The target was an HPt domain-containing protein: MAEQDVDGECPIDLESAREYAGDDEALLCELFAVFLREARGHVTALRDAFRAGRAGDVMDLAHTLKGSLRLLGAPATALLAEQLEIGGRSSQLEGLGPVVEQFDREMARLFQWVETRLTTPAPGKTIAPETA

The starting binder was a nanobody, numbered sequentially along its chain: QVQLQESGGGLVQAGGSLRLSCAASGSDFILYIVDWDRQAPGKQRELVATIFRGGTTNYADSVKGRFTISRDNAKNTVYLQMNSLKPEDTAVYYCNALIRPADGRFKDYWGQGTQVTVSS

Every structure and effect described here came from computational prediction, and none was measured.

The first step combined T50Q, F52L and R53T in the binder's CDR2. T50 had hydrogen-bonded to target R70, F52 had rested against target Y20 and L71, and R53 against target L27. Together, the mutations produced a large loss in predicted binding. No reliable pose emerged, and the blame could not be divided among them. The starting sequence remained the working design, to be replaced only by something better.

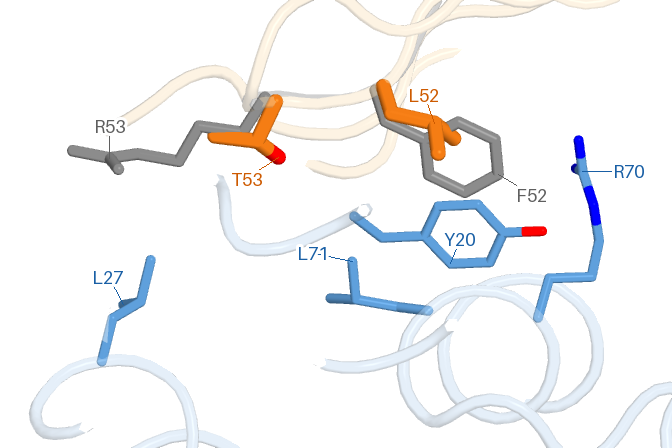
F52L and R53T are overlaid on the earlier pose near target Y20, L27 and L71, with old side chains gray, new ones orange and target residues blue. The close-ups each come from a single predicted structure, whose polar contacts are dashed; some don't hold up in repeat predictions, and the text doesn't count them.

Next came D108S in CDR3, where the aspartate had leaned on target H63. Predicted binding far surpassed that of the working design, and the mutation was kept. Serine retained that contact, and its backbone hydrogen-bonded to target T64, while binder L98 reached target L71. A small, neutral residue probably let the loop settle closer to the helix.

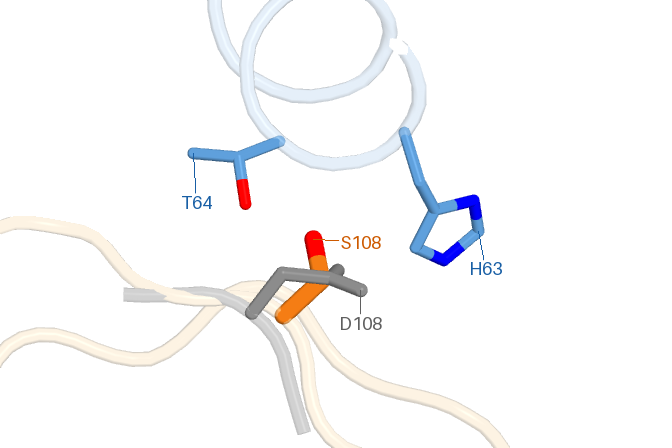
D108S is shown beside target H63 and T64.

I33T changed a CDR1 residue that lay against target G67, R70 and L71. Given this mutation, the nanobody was expected to bind far worse. Its placement became uncertain, perhaps because the smaller, more polar threonine covered that patch poorly.

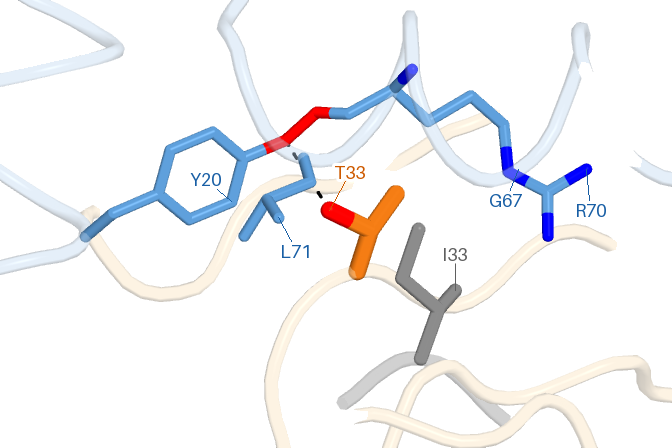
I33T appears with target G67, R70 and L71.

G54N replaced a CDR2 glycine whose backbone had hydrogen-bonded to the backbone of target Y20. The takeaway was that predicted binding deteriorated sharply. Without a dependable pose, there were no contacts to explain why.

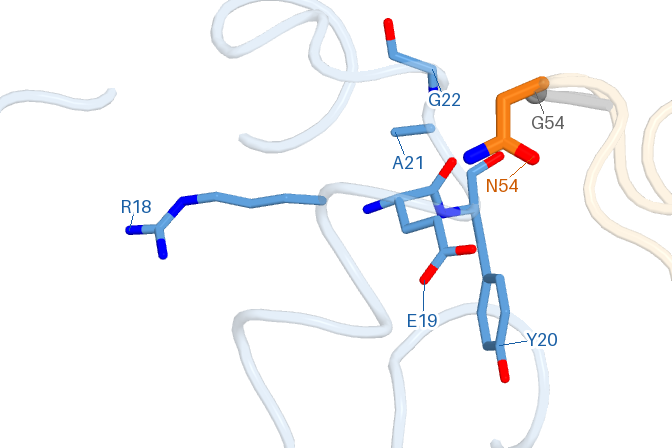
G54N is overlaid on the earlier pose near target E19, Y20 and A21.

L98Q altered a CDR3 leucine nestled against target G67 and L71. In the working design, it produced a large loss in modelled binding. Glutamine hydrogen-bonded to the backbone of target H63 and still touched G67, but left L71. Binder F106 and S108 also lost their backbone bonds to target E38 and T64. One new polar contact apparently could not repay those losses.

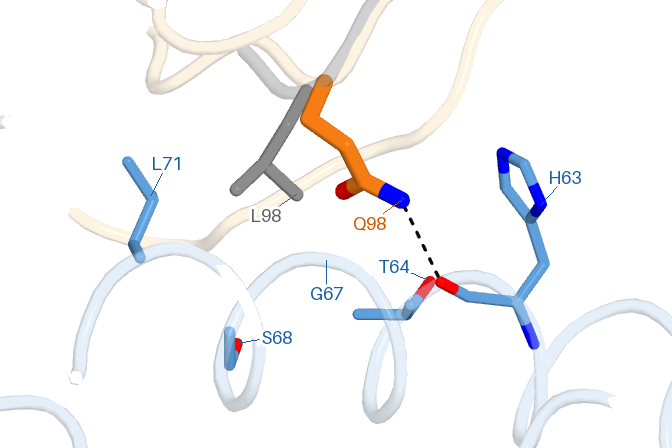
L98Q is shown with target H63, G67 and L71.

The next step, F52D, removed the ring that met target Y20. The variant's computed binding trailed the working design's by a wide margin. It found no convincing pose, plausibly because a carboxylate is costly to bury against an aromatic side chain.

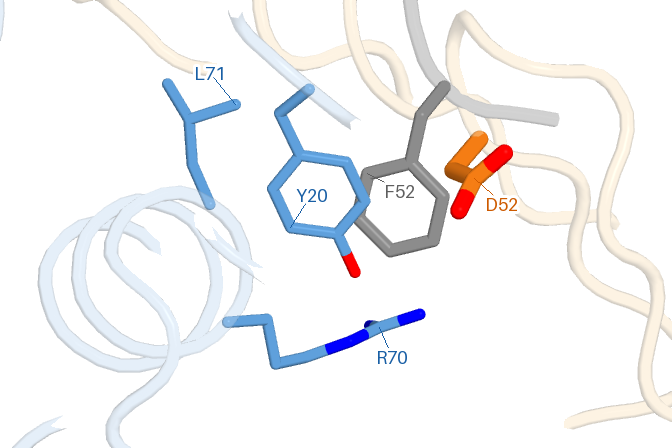
F52D appears beside target Y20, R70 and L71.

T56I replaced a CDR2 threonine that touched target E19 and Y20 and hydrogen-bonded to E19. With isoleucine there, the nanobody was predicted to bind worse. Both neighbors stayed in contact, but the hydrogen bond went. A hydroxyl may simply suit the glutamate's surroundings better than a hydrocarbon does.

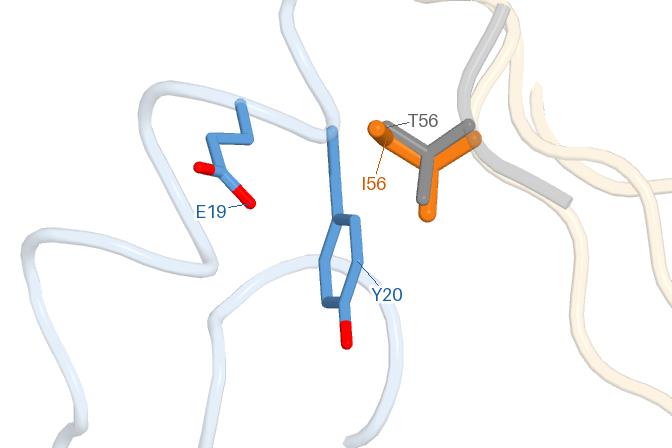
T56I is drawn with target E19 and Y20.

Y32K exchanged a CDR1 tyrosine lying against target L31 and L71. The upshot was a steep deterioration in predicted binding. The complex could not be modelled with confidence, and a likely reason was the charge brought up against the leucines.

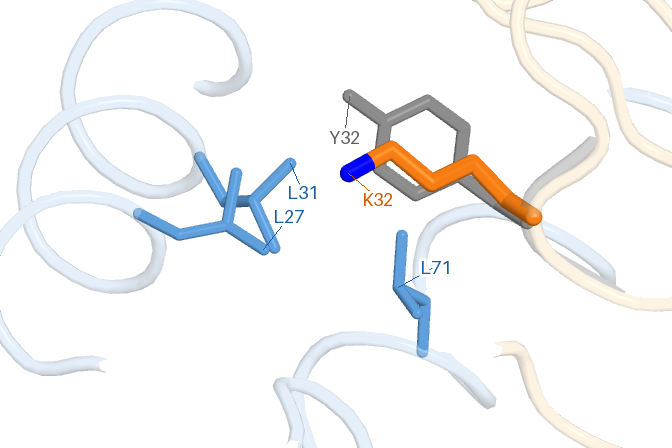
Y32K is overlaid on the earlier pose near target L27, L31 and L71.

Then came Y32N, G54R and R105S together. Y32 had contacted target L31 and L71, G54 the backbone of target Y20, and R105, in CDR3, target E38. The combination produced a gain in predicted binding and became the working design. R54 stretched across target A21, G22 and L27 and formed a salt bridge with D24. Binder N32 kept only L71, and S105 just grazed E38. The arginine's reach may have helped, but no mutation could take the credit alone.

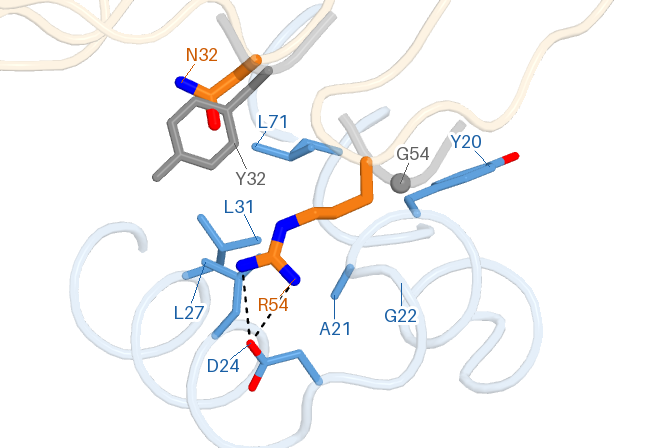
G54R and Y32N are shown with target A21, G22, D24, L27, L31 and L71.

I33A, L98Y and G104E followed. I33 had covered target G67, R70 and L71, L98 had touched G67, and G104 in CDR3 had brushed target E38. Predicted binding fell far behind that of the working design. No trustworthy pose remained, so lost packing, crowding and charge repulsion were all possible causes.

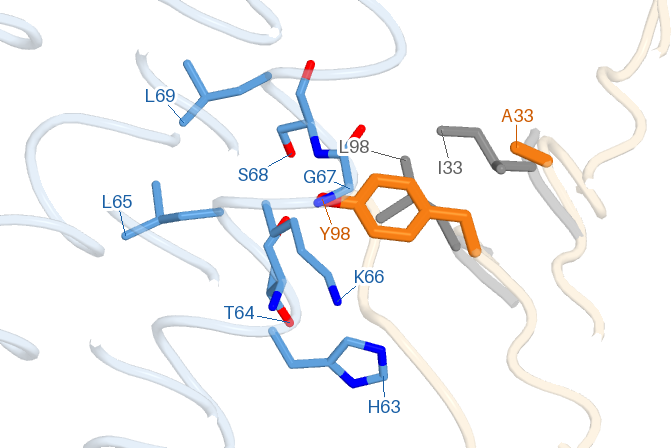
L98Y and I33A are overlaid on the earlier pose near target H63, T64, G67 and S68.

I33R put arginine where isoleucine met target G67, R70 and L71. So changed, the nanobody was expected to bind much more weakly. It could not be placed reliably, and a long, positive side chain probably fitted badly beside target R70.

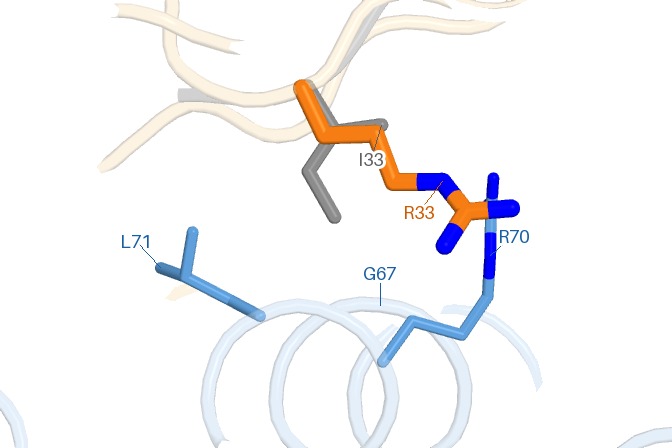
I33R is overlaid on the earlier pose near target G67, R70 and L71.

S105Y enlarged the serine that scarcely reached target E38. The takeaway here was that modelled binding deteriorated greatly. Tyrosine lay against target V34 and E38, and binder F106 regained target L31, but binder R54 lost target L27 and T56 lost a bond to the backbone of target E19. The bulky ring may have shifted the binder, though the contacts did not clearly explain so large a drop.

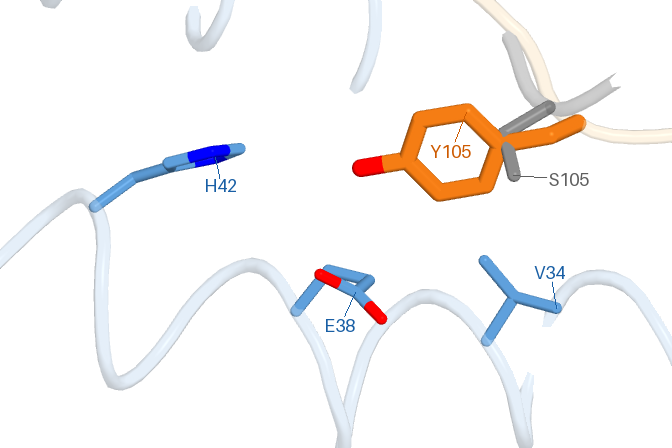
S105Y appears near target V34, E38 and H42, with the old binder laid onto the new pose.

N32Y restored the original tyrosine where asparagine touched only target L71. Introduced into the working design, it produced a gain in computed binding and was carried forward. The ring again spanned target L31 and L71, while binder F106 recovered L31 and S105 settled against target E38. The leucines seemed to prefer an aromatic partner, suggesting that the earlier triple mutation had gained through G54R, R105S or both.

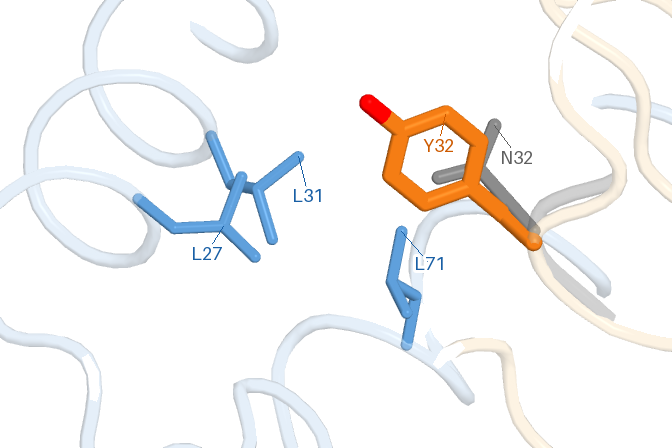
N32Y is shown with target L27, L31 and L71.

T56D changed the threonine resting on target E19 and Y20. The variant's predicted binding lagged far behind the working design's. No credible pose was found, and repulsion between the aspartate and target E19 was a reasonable suspect.

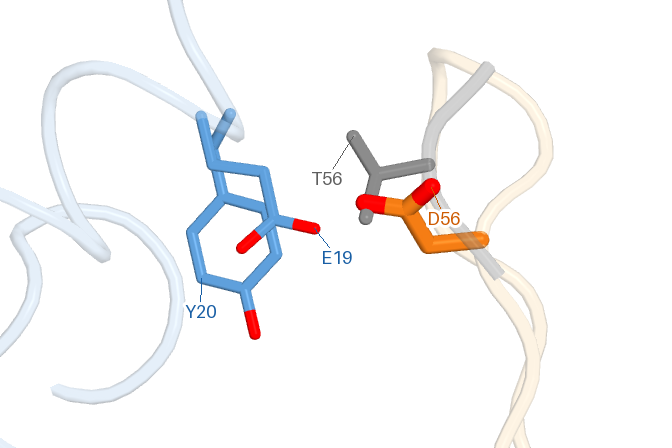
T56D appears beside target E19 and Y20.

S108R replaced the serine that hydrogen-bonded with target H63 and T64. Given arginine, the nanobody was predicted to bind far worse. Its position was left uncertain. Since aspartate had also fared poorly here, the site probably tolerated little bulk or charge.

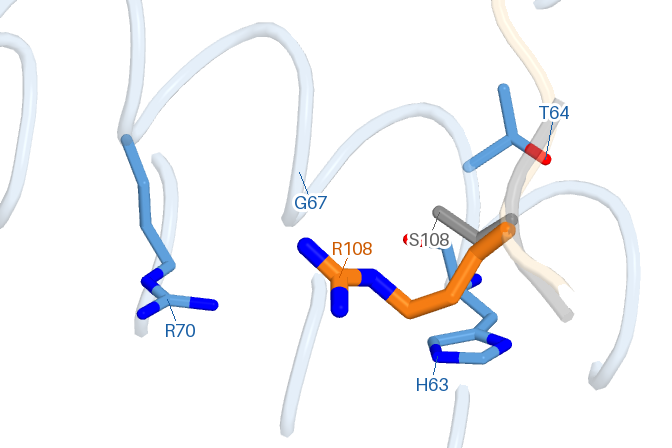
S108R is overlaid on the earlier pose near target H63 and T64.

L98G removed the side chain touching target G67 and L71. The result was a severe deterioration in computed binding, with no well-defined pose. Like the glutamine variant, this pointed to a need for nonpolar bulk against the helix, where target G67 has no side chain to fill the space.

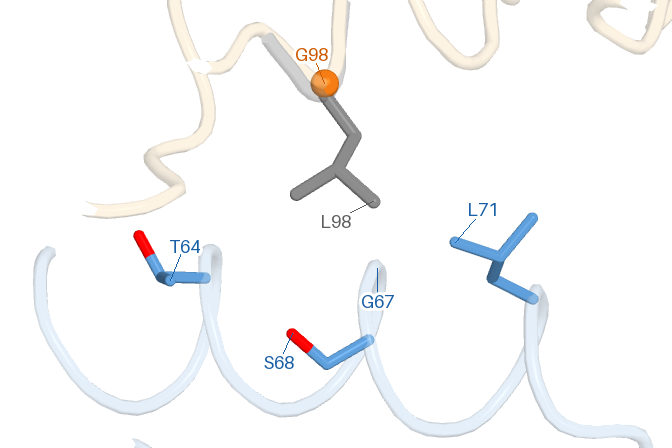
L98G is overlaid on the earlier pose near target G67, S68 and L71.

Another step joined I33L, R54P and S108A. I33 had contacted target G67, R70 and L71; R54 had bonded to target A21 and D24 and touched G22; S108 had bonded to target H63 and T64. The set produced a large loss in predicted binding. Leucine kept only G67, proline lay along target Y20 to G22 without arginine's polar bonds, and alanine held the bond to T64 but not to H63. Any of these might have contributed.

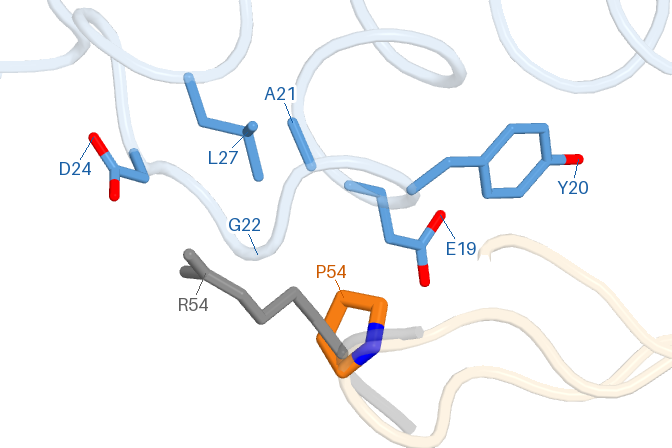
R54P is shown with target Y20, A21, G22 and D24.

R54S shortened the arginine that hydrogen-bonded to the backbone of target A21 and paired with D24. Predicted binding resembled that of the working design, which stayed unchanged. Serine instead bonded to the backbone of target E19 and touched Y20, so the salt bridge appeared replaceable.

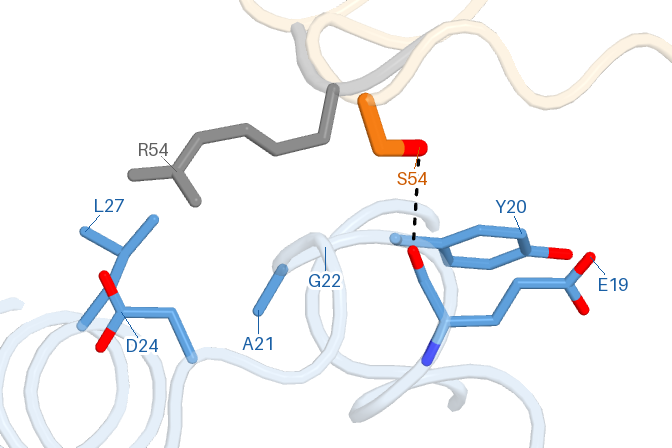
R54S is drawn with target E19, Y20, A21 and D24.

The best design overall carried G54R, R105S and D108S, and was predicted, in a confident pose, to bind far better than the start: QVQLQESGGGLVQAGGSLRLSCAASGSDFILYIVDWDRQAPGKQRELVATIFRRGTTNYADSVKGRFTISRDNAKNTVYLQMNSLKPEDTAVYYCNALIRPADGSFKSYWGQGTQVTVSS

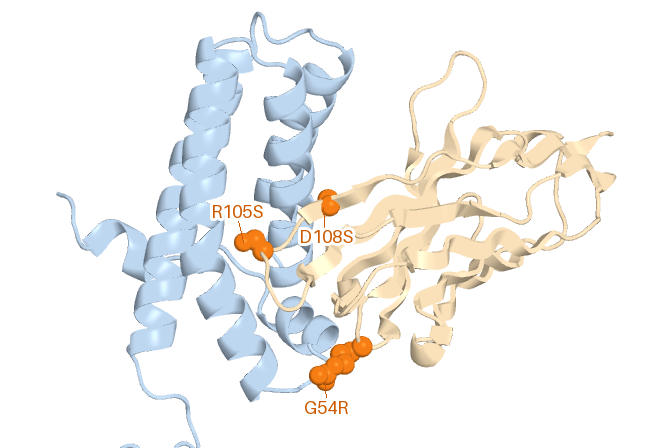
The final complex shows the target in pale blue and the binder in pale orange, with side chains that differ from the start as orange spheres.

The predictions favored a binder that covered the target's nonpolar surface around Y20, L31, G67 and L71, using aromatic rings at binder positions 32 and 52, isoleucine at 33 and leucine at 98. Binder F106 joined that patch, while D35 and T50 held target R70, and N96 and W110 held target H63, though none of these was tested alone.

Around that core, they favored a small, neutral serine at binder position 108, the clearest single gain, and threonine at 56. Position 54 did about equally well with arginine or serine, each bonding to the target's backbone, and serine suited 105 much better than tyrosine. The changes to avoid were charged or smaller residues in the nonpolar core, asparagine at 54, aspartate or isoleucine at 56, and a charge of either sign at 108.